Side-chain swaps in a minibinder against a BFN domain-containing protein

The target is a BFN domain-containing protein from Bacillota.

Target sequence: MRISLLSIEGKTYPLVFSLNAAEQIEDEYIPVTKMVDCLLEPEKFKKNSISLVKDIVYIMICEGIRYCTRKEIKQQDGKELILDIPDKESLYEDIGYEDSGILTEAMYSTLVKSKKKESTTK

Starting binder: SEMEKKLKIAKFIFYFILYLIKIFLEELGDKSQTLRDVKKFLEEEKEDMKRTVEEVREILKELEN

Nothing is measured in a lab: every structure and outcome comes from a computed prediction of the interface.

Trial 1. F14->P/Y19->L/I21->H/F41->V, on the starting design as baseline. Binder F14 lies against target F17, L111 and K115, Y19 against target L39 and P42, and I21 against target T104 and M107; F41 grazes the target. The calculation strongly disfavors the set. No reliable pose emerges. Proline probably disrupts the first helix, and histidine may suit its greasy surroundings poorly, but neither is tested alone.

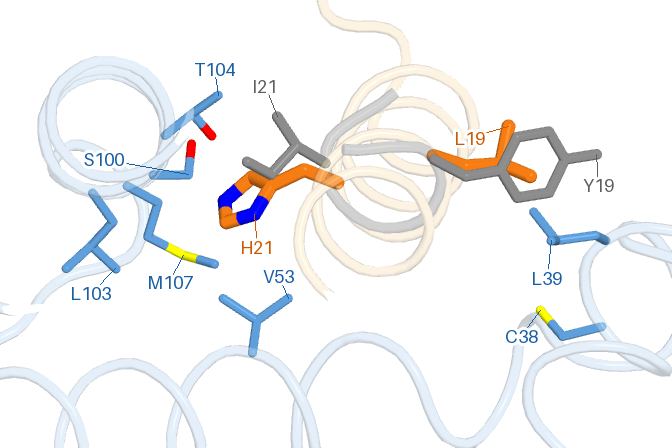
I21->H and Y19->L near target L39, T104 and M107, with old side chains gray, new ones orange and target residues blue. These views use one predicted model apiece and draw its polar contacts as dashes; the text counts only contacts that most of the models share.

Trial 2. F14->V/L25->V/E27->K/V56->A. Binder F14 covers target F17, L111 and K115, L25 meets target T104, E27 forms a salt bridge with target K46, and V56 skims target V32. Predicted binding is reduced. V14 no longer reaches K115, and K27 trades the salt bridge for a hydrogen bond to the K46 backbone. Lost bulk at position 14 or the reversed charge could be responsible.

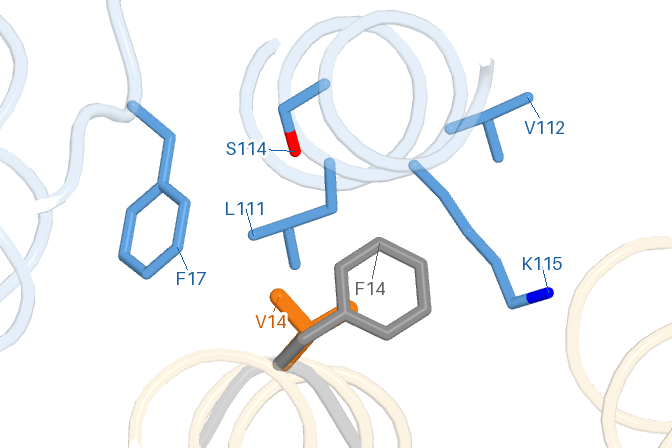
F14->V beside target F17, L111 and K115.

Trial 3. K6->V/D37->W. Binder K6 pairs with target E23, and D37 rests on target Y108. This pair is disfavored by the calculation. W37 still lies on Y108 with no additional partner, while V6 only brushes target L19. Losing the salt bridge is a plausible cost, though the tryptophan may contribute.

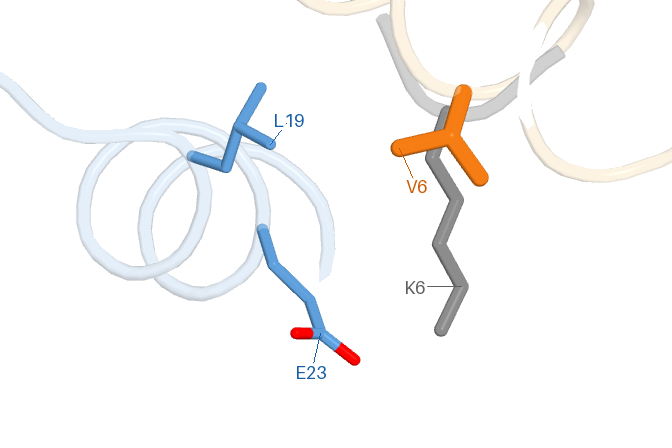
K6->V near target L19 and E23.

Trial 4. F24->Y/V38->Y. Binder F24 sits among target I50, V53, S100 and T104, and V38 touches target Y108. The result is reduced predicted binding. Both tyrosines keep those partners, and Y24 adds a hydrogen bond to S100, but binder F16, I17 and D37 lose target F45, M60 and Y108, respectively. The added bulk may disturb how the helices sit.

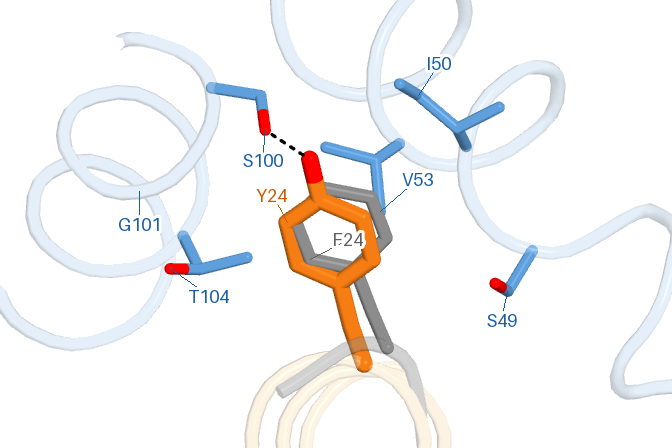
F24->Y among target I50, V53, S100 and T104.

Trial 5. I17->M/F24->Y. Binder I17 nestles against target F17, I56, M60 and L111, and F24 against target I50, V53, S100 and T104. The calculation disfavors the swaps. M17 additionally reaches target I25 and M107, and Y24 target S49, while binder I21 loses T104. Tyrosine 24 is shared with the previous trial, which casts suspicion on it without isolating it.

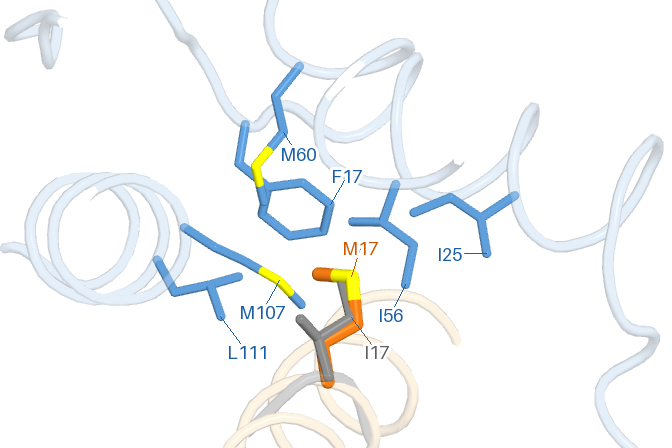
I17->M among target F17, I25, I56, M60, M107 and L111.

Trial 6. A10->V/I21->M. Binder A10 lightly touches target F17, L19 and A22, and I21 contacts target T104 and M107. Predicted binding is essentially unchanged, so the baseline stays. V10 settles onto L19 and A22, and M21 extends to target Y108, while binder F16 loses target F45. Both sites seem to accept these hydrophobic replacements without net benefit.

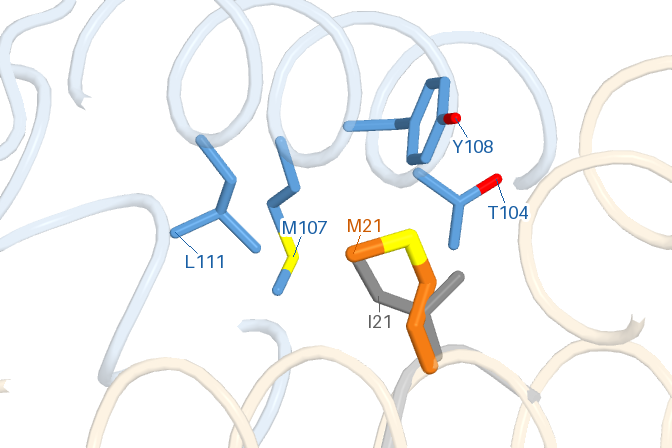
I21->M beside target T104, M107 and Y108.

Trial 7. I21->L/L60->F. Binder I21 lies on target T104 and M107, and L60, in the second helix, on target V32 and T33. The calculation shows no clear preference, and the starting design remains the baseline. L21 adds target Y108, F60 keeps only V32, and binder F16 loses target L52. Gains and losses may cancel.

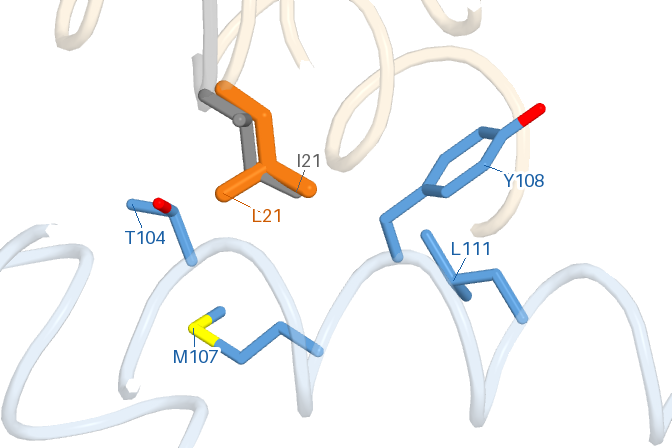
I21->L beside target T104, M107 and Y108.

Trial 8. F12->L/F14->M. In the binder's first helix, F12 spans target V32, M35, V36 and L39, and F14 spans target F17, L111 and K115. The pair is favored by the calculation and becomes the baseline. L12 keeps V36 and L39, and M14 keeps L111 and K115. Binder L7, F41 and V53 gain target L19, V112 and L39, respectively, although binder E27 loses its salt bridge. Replacing rigid rings with more adaptable hydrophobic chains may let both helices settle onto the target.

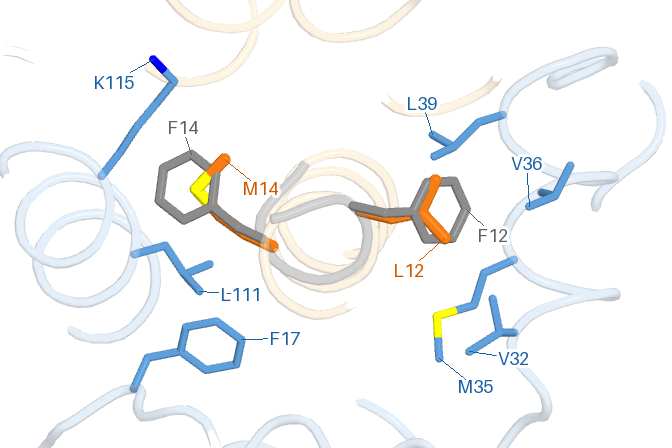
F12->L and F14->M with target F17, V36, L39, L111 and K115.

Trial 9. I17->W/I21->M. Binder I17 occupies the hollow lined by target F17, I56, M60 and L111; one turn along, I21 meets target T104 and M107. Predicted binding is sharply reduced. The binder cannot be placed with confidence. Since M21 is tolerated in trial 6, on the earlier baseline, the likelier cause is a tryptophan too large for the hollow.

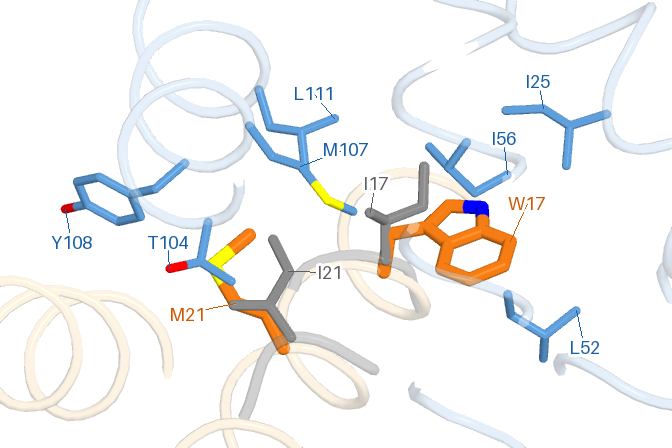
I17->W and I21->M near target I56, T104, M107 and L111.

Trial 10. F24->L/V53->I. Binder F24 contacts target I50, V53, S100 and T104, while the binder's own V53 contacts target L39 and L40. Predicted binding is improved, and both swaps join the baseline. L24 shifts to target S49, I50 and V53, and I53 keeps its partners. Binder Y19 regains target L39, and binder I21 gains target Y108. A compact aliphatic residue may fit position 24 better than a ring, though I53 could share the credit.

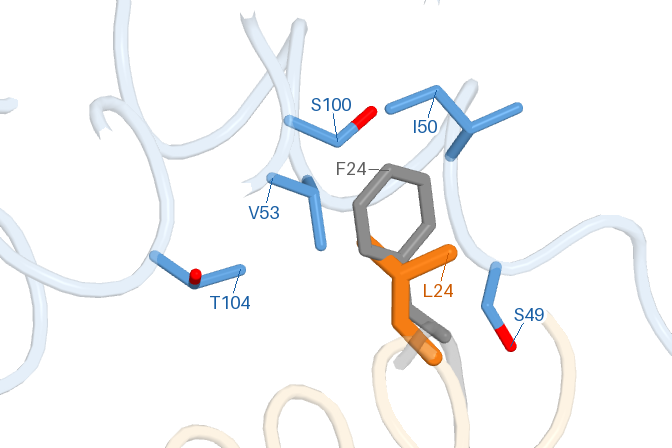
F24->L among target S49, I50, V53, S100 and T104.

Trial 11. V38->I/F41->Y. On the binder's second helix, V38 touches target Y108, and F41 touches target V112 and K115. The swaps leave predicted binding about the same and are not kept. I38 stays on Y108, while Y41 holds V112 and hydrogen-bonds to K115. A bond to a flexible lysine may be worth little when water competes for it.

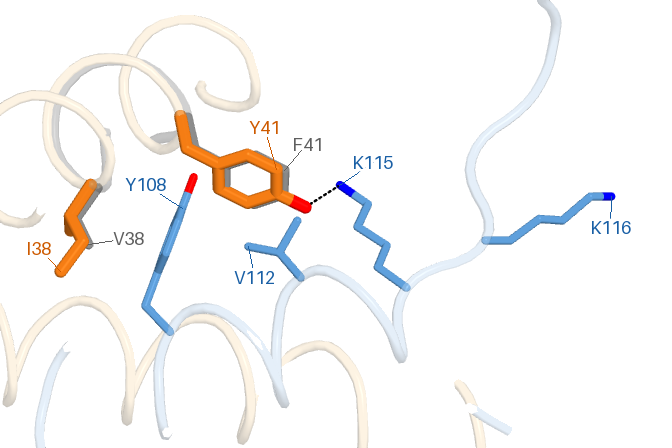
F41->Y and V38->I beside target Y108, V112 and K115.

Trial 12. L20->Y/L25->V. Binder L20 lies among target F45, S49, L52 and V53, and L25 on target T104. The pair is neither favored nor disfavored by the calculation, so the baseline holds. Y20 reaches target N48 and hydrogen-bonds to the S49 backbone, and V25 keeps T104. Binder L24 loses target S49 and I50, so the ring may gain at its neighbor's expense.

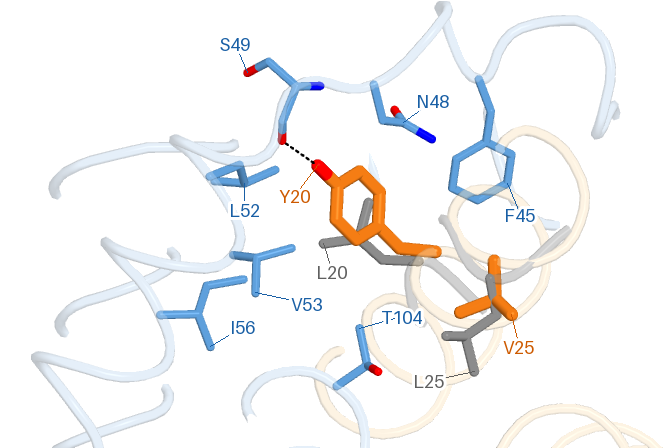
L20->Y and L25->V with target F45, N48, S49, L52 and T104.

Trial 13. I13->V/I17->T/L24->V/F41->H. Binder I13 touches target F17, A22 and M35; I17, target I56 and L111; L24, target S49, I50 and V53; and F41, target V112 and K115. Predicted binding is roughly level, and nothing carries forward. V13 adds target I25, V24 adds target T104, T17 keeps only L111, and H41 hydrogen-bonds to target Y108. Smaller beta-branched residues appear tolerable at these first-helix sites, at least in combination.

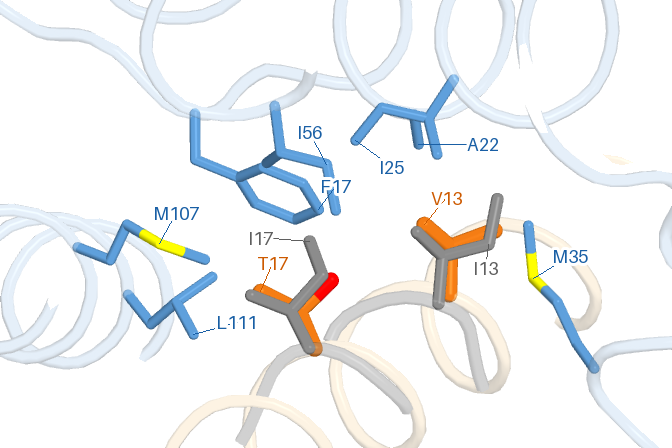
I13->V and I17->T among target F17, A22, M35, I56 and L111.

Trial 14. L12->R/I17->L/L28->H/V38->S. Binder L12 rests on target V36 and L39, I17 on target I56 and L111, and V38 on target Y108; L28 skims target S100. The set is heavily disfavored by the calculation. R12 turns to target M35 and a salt bridge with target E26, while binder F16 loses target F45 and L52. L17 and S38 keep their partners, and H28 has no lasting one. A charge abandoning the hydrophobic patch is the leading suspect among the four swaps.

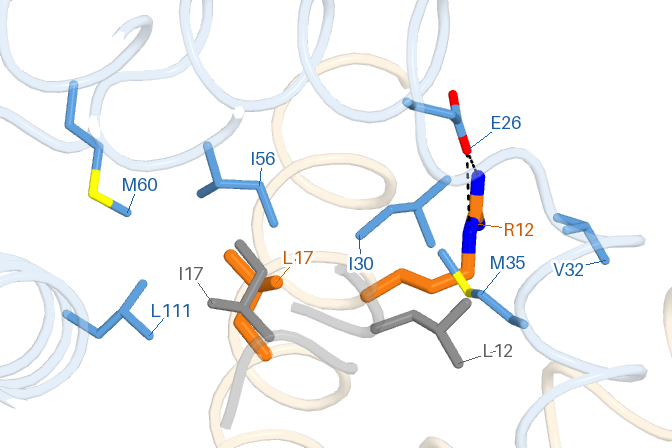
I17->L and L12->R with target E26, M35, I56 and L111.

Trial 15. I9->V/I21->V. Binder I9 only brushes target E26 and V32, whereas I21 lies against target T104, M107 and Y108. Trimming both reduces predicted binding. The valines keep the same partners, so the contacts offer little explanation, although binder L24 loses target S49.

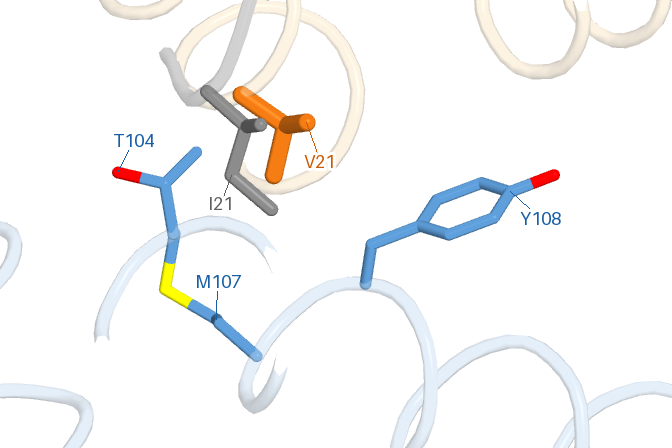
I21->V beside target T104, M107 and Y108.

Trial 16. M14->F/I21->L/T52->V/R57->K. Binder M14 contacts target L111, I21 contacts target T104, M107 and Y108, and R57 contacts target V36; T52 has no stable target partner. A large reduction in predicted binding follows. F14 regains target F17 and K115, and the other three positions keep their contact patterns, leaving the drop unexplained. Together with trial 8, this hints that methionine suits position 14 better than phenylalanine despite touching less.

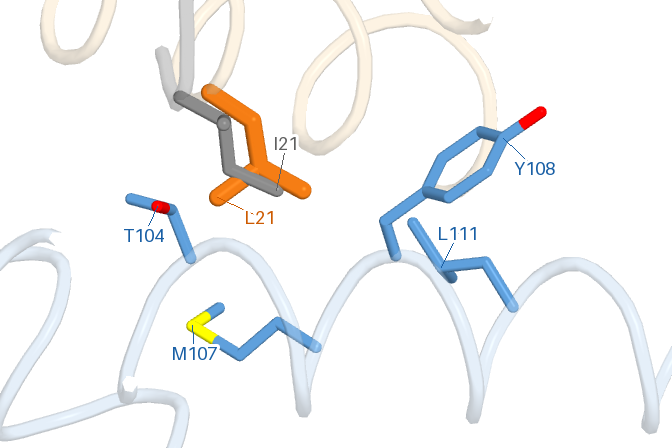
I21->L near target T104, M107, Y108 and L111.

Trial 17. Y19->M/K31->D/V38->I/E45->N. Binder Y19 lies on target L39 and P42, V38 touches target Y108, and E45 pairs with target K115; K31, in the binder's loop, has no regular target contact. The calculation favors the set, making it the baseline. M19 and I38 keep their partners, D31 stays free, and N45 gives up the salt bridge. Binder Y15, I23 and T34 gain target L39, P42 and T104, respectively. Slimmer M19 may let its neighbors approach, but no swap is isolated.

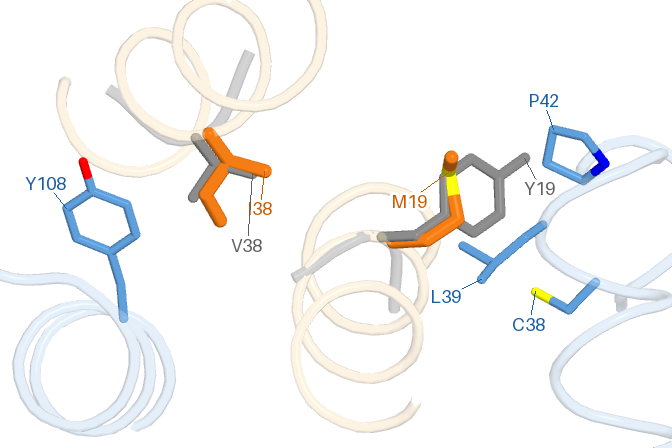
Y19->M and V38->I with target L39, P42 and Y108.

Trial 18. L28->K/I53->L. Binder L28 touches target Y97, and I53 touches target L39 and L40. Predicted binding is reduced, and the baseline stands. K28 keeps Y97 and hydrogen-bonds to target S100. L53 reaches target V36 as binder L12 loses it, and binder L7 and L18 lose target L19 and V112. Altered branching at position 53 may unsettle the packing, or lysine may pay for shedding water.

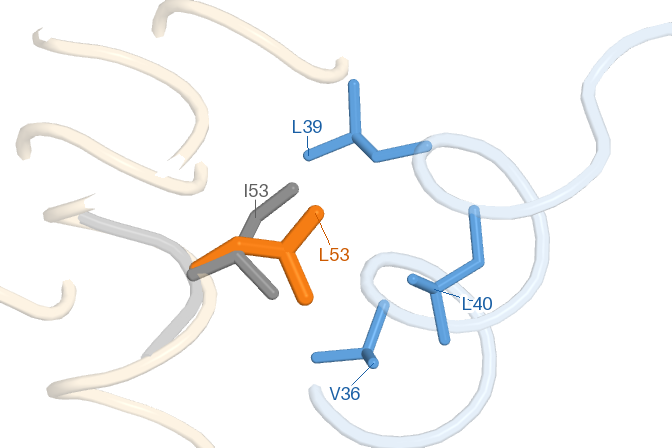
I53->L beside target V36, L39 and L40.

The best design is that of trial 17, which carries F12->L/F14->M/Y19->M/F24->L/K31->D/V38->I/E45->N/V53->I. The calculation strongly favors it over the start and models its interface with confidence.

Final binder: SEMEKKLKIAKLIMYFILMLIKILLEELGDDSQTLRDIKKFLEENKEDMKRTIEEVREILKELEN

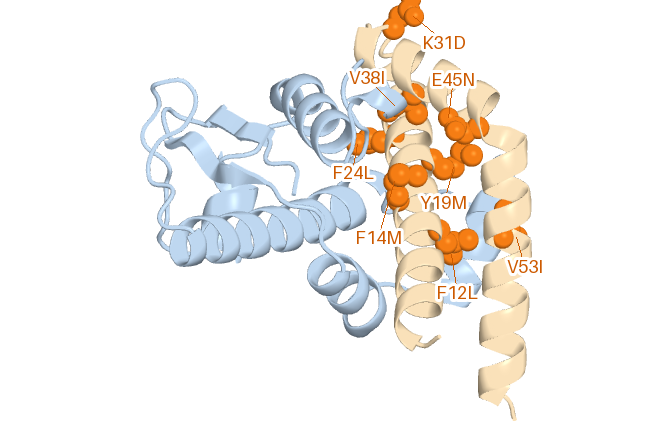
The final complex, with the target pale blue, the binder pale orange and side chains that differ from the start as orange spheres.

The predictions favor a largely hydrophobic first helix as the main interface. Binder I13 and I17 cover target F17, A22, M35, I56 and L111; binder F16 and L20 share target F45 and L52; and binder L18 and I21 cover target T104, M107, Y108 and L111. Around them, the favored designs replace rings with leucine at binder positions 12 and 24 and methionine at 14 and 19. The second helix supports this with isoleucine at 38 against target Y108 and at 53 against target L39 and L40. Binder K6 retains its salt bridge to target E23, while those to target K46 and K115 appear dispensable.

The predictions disfavor designs with arginine at binder position 12, proline or valine at 14, tryptophan at 17, histidine or valine at 21, or tyrosine at 24. Because swaps always come in groups, each preference is an inference. Overall, they favor well-fitted nonpolar side chains of moderate size over extra bulk or added hydrogen bonds.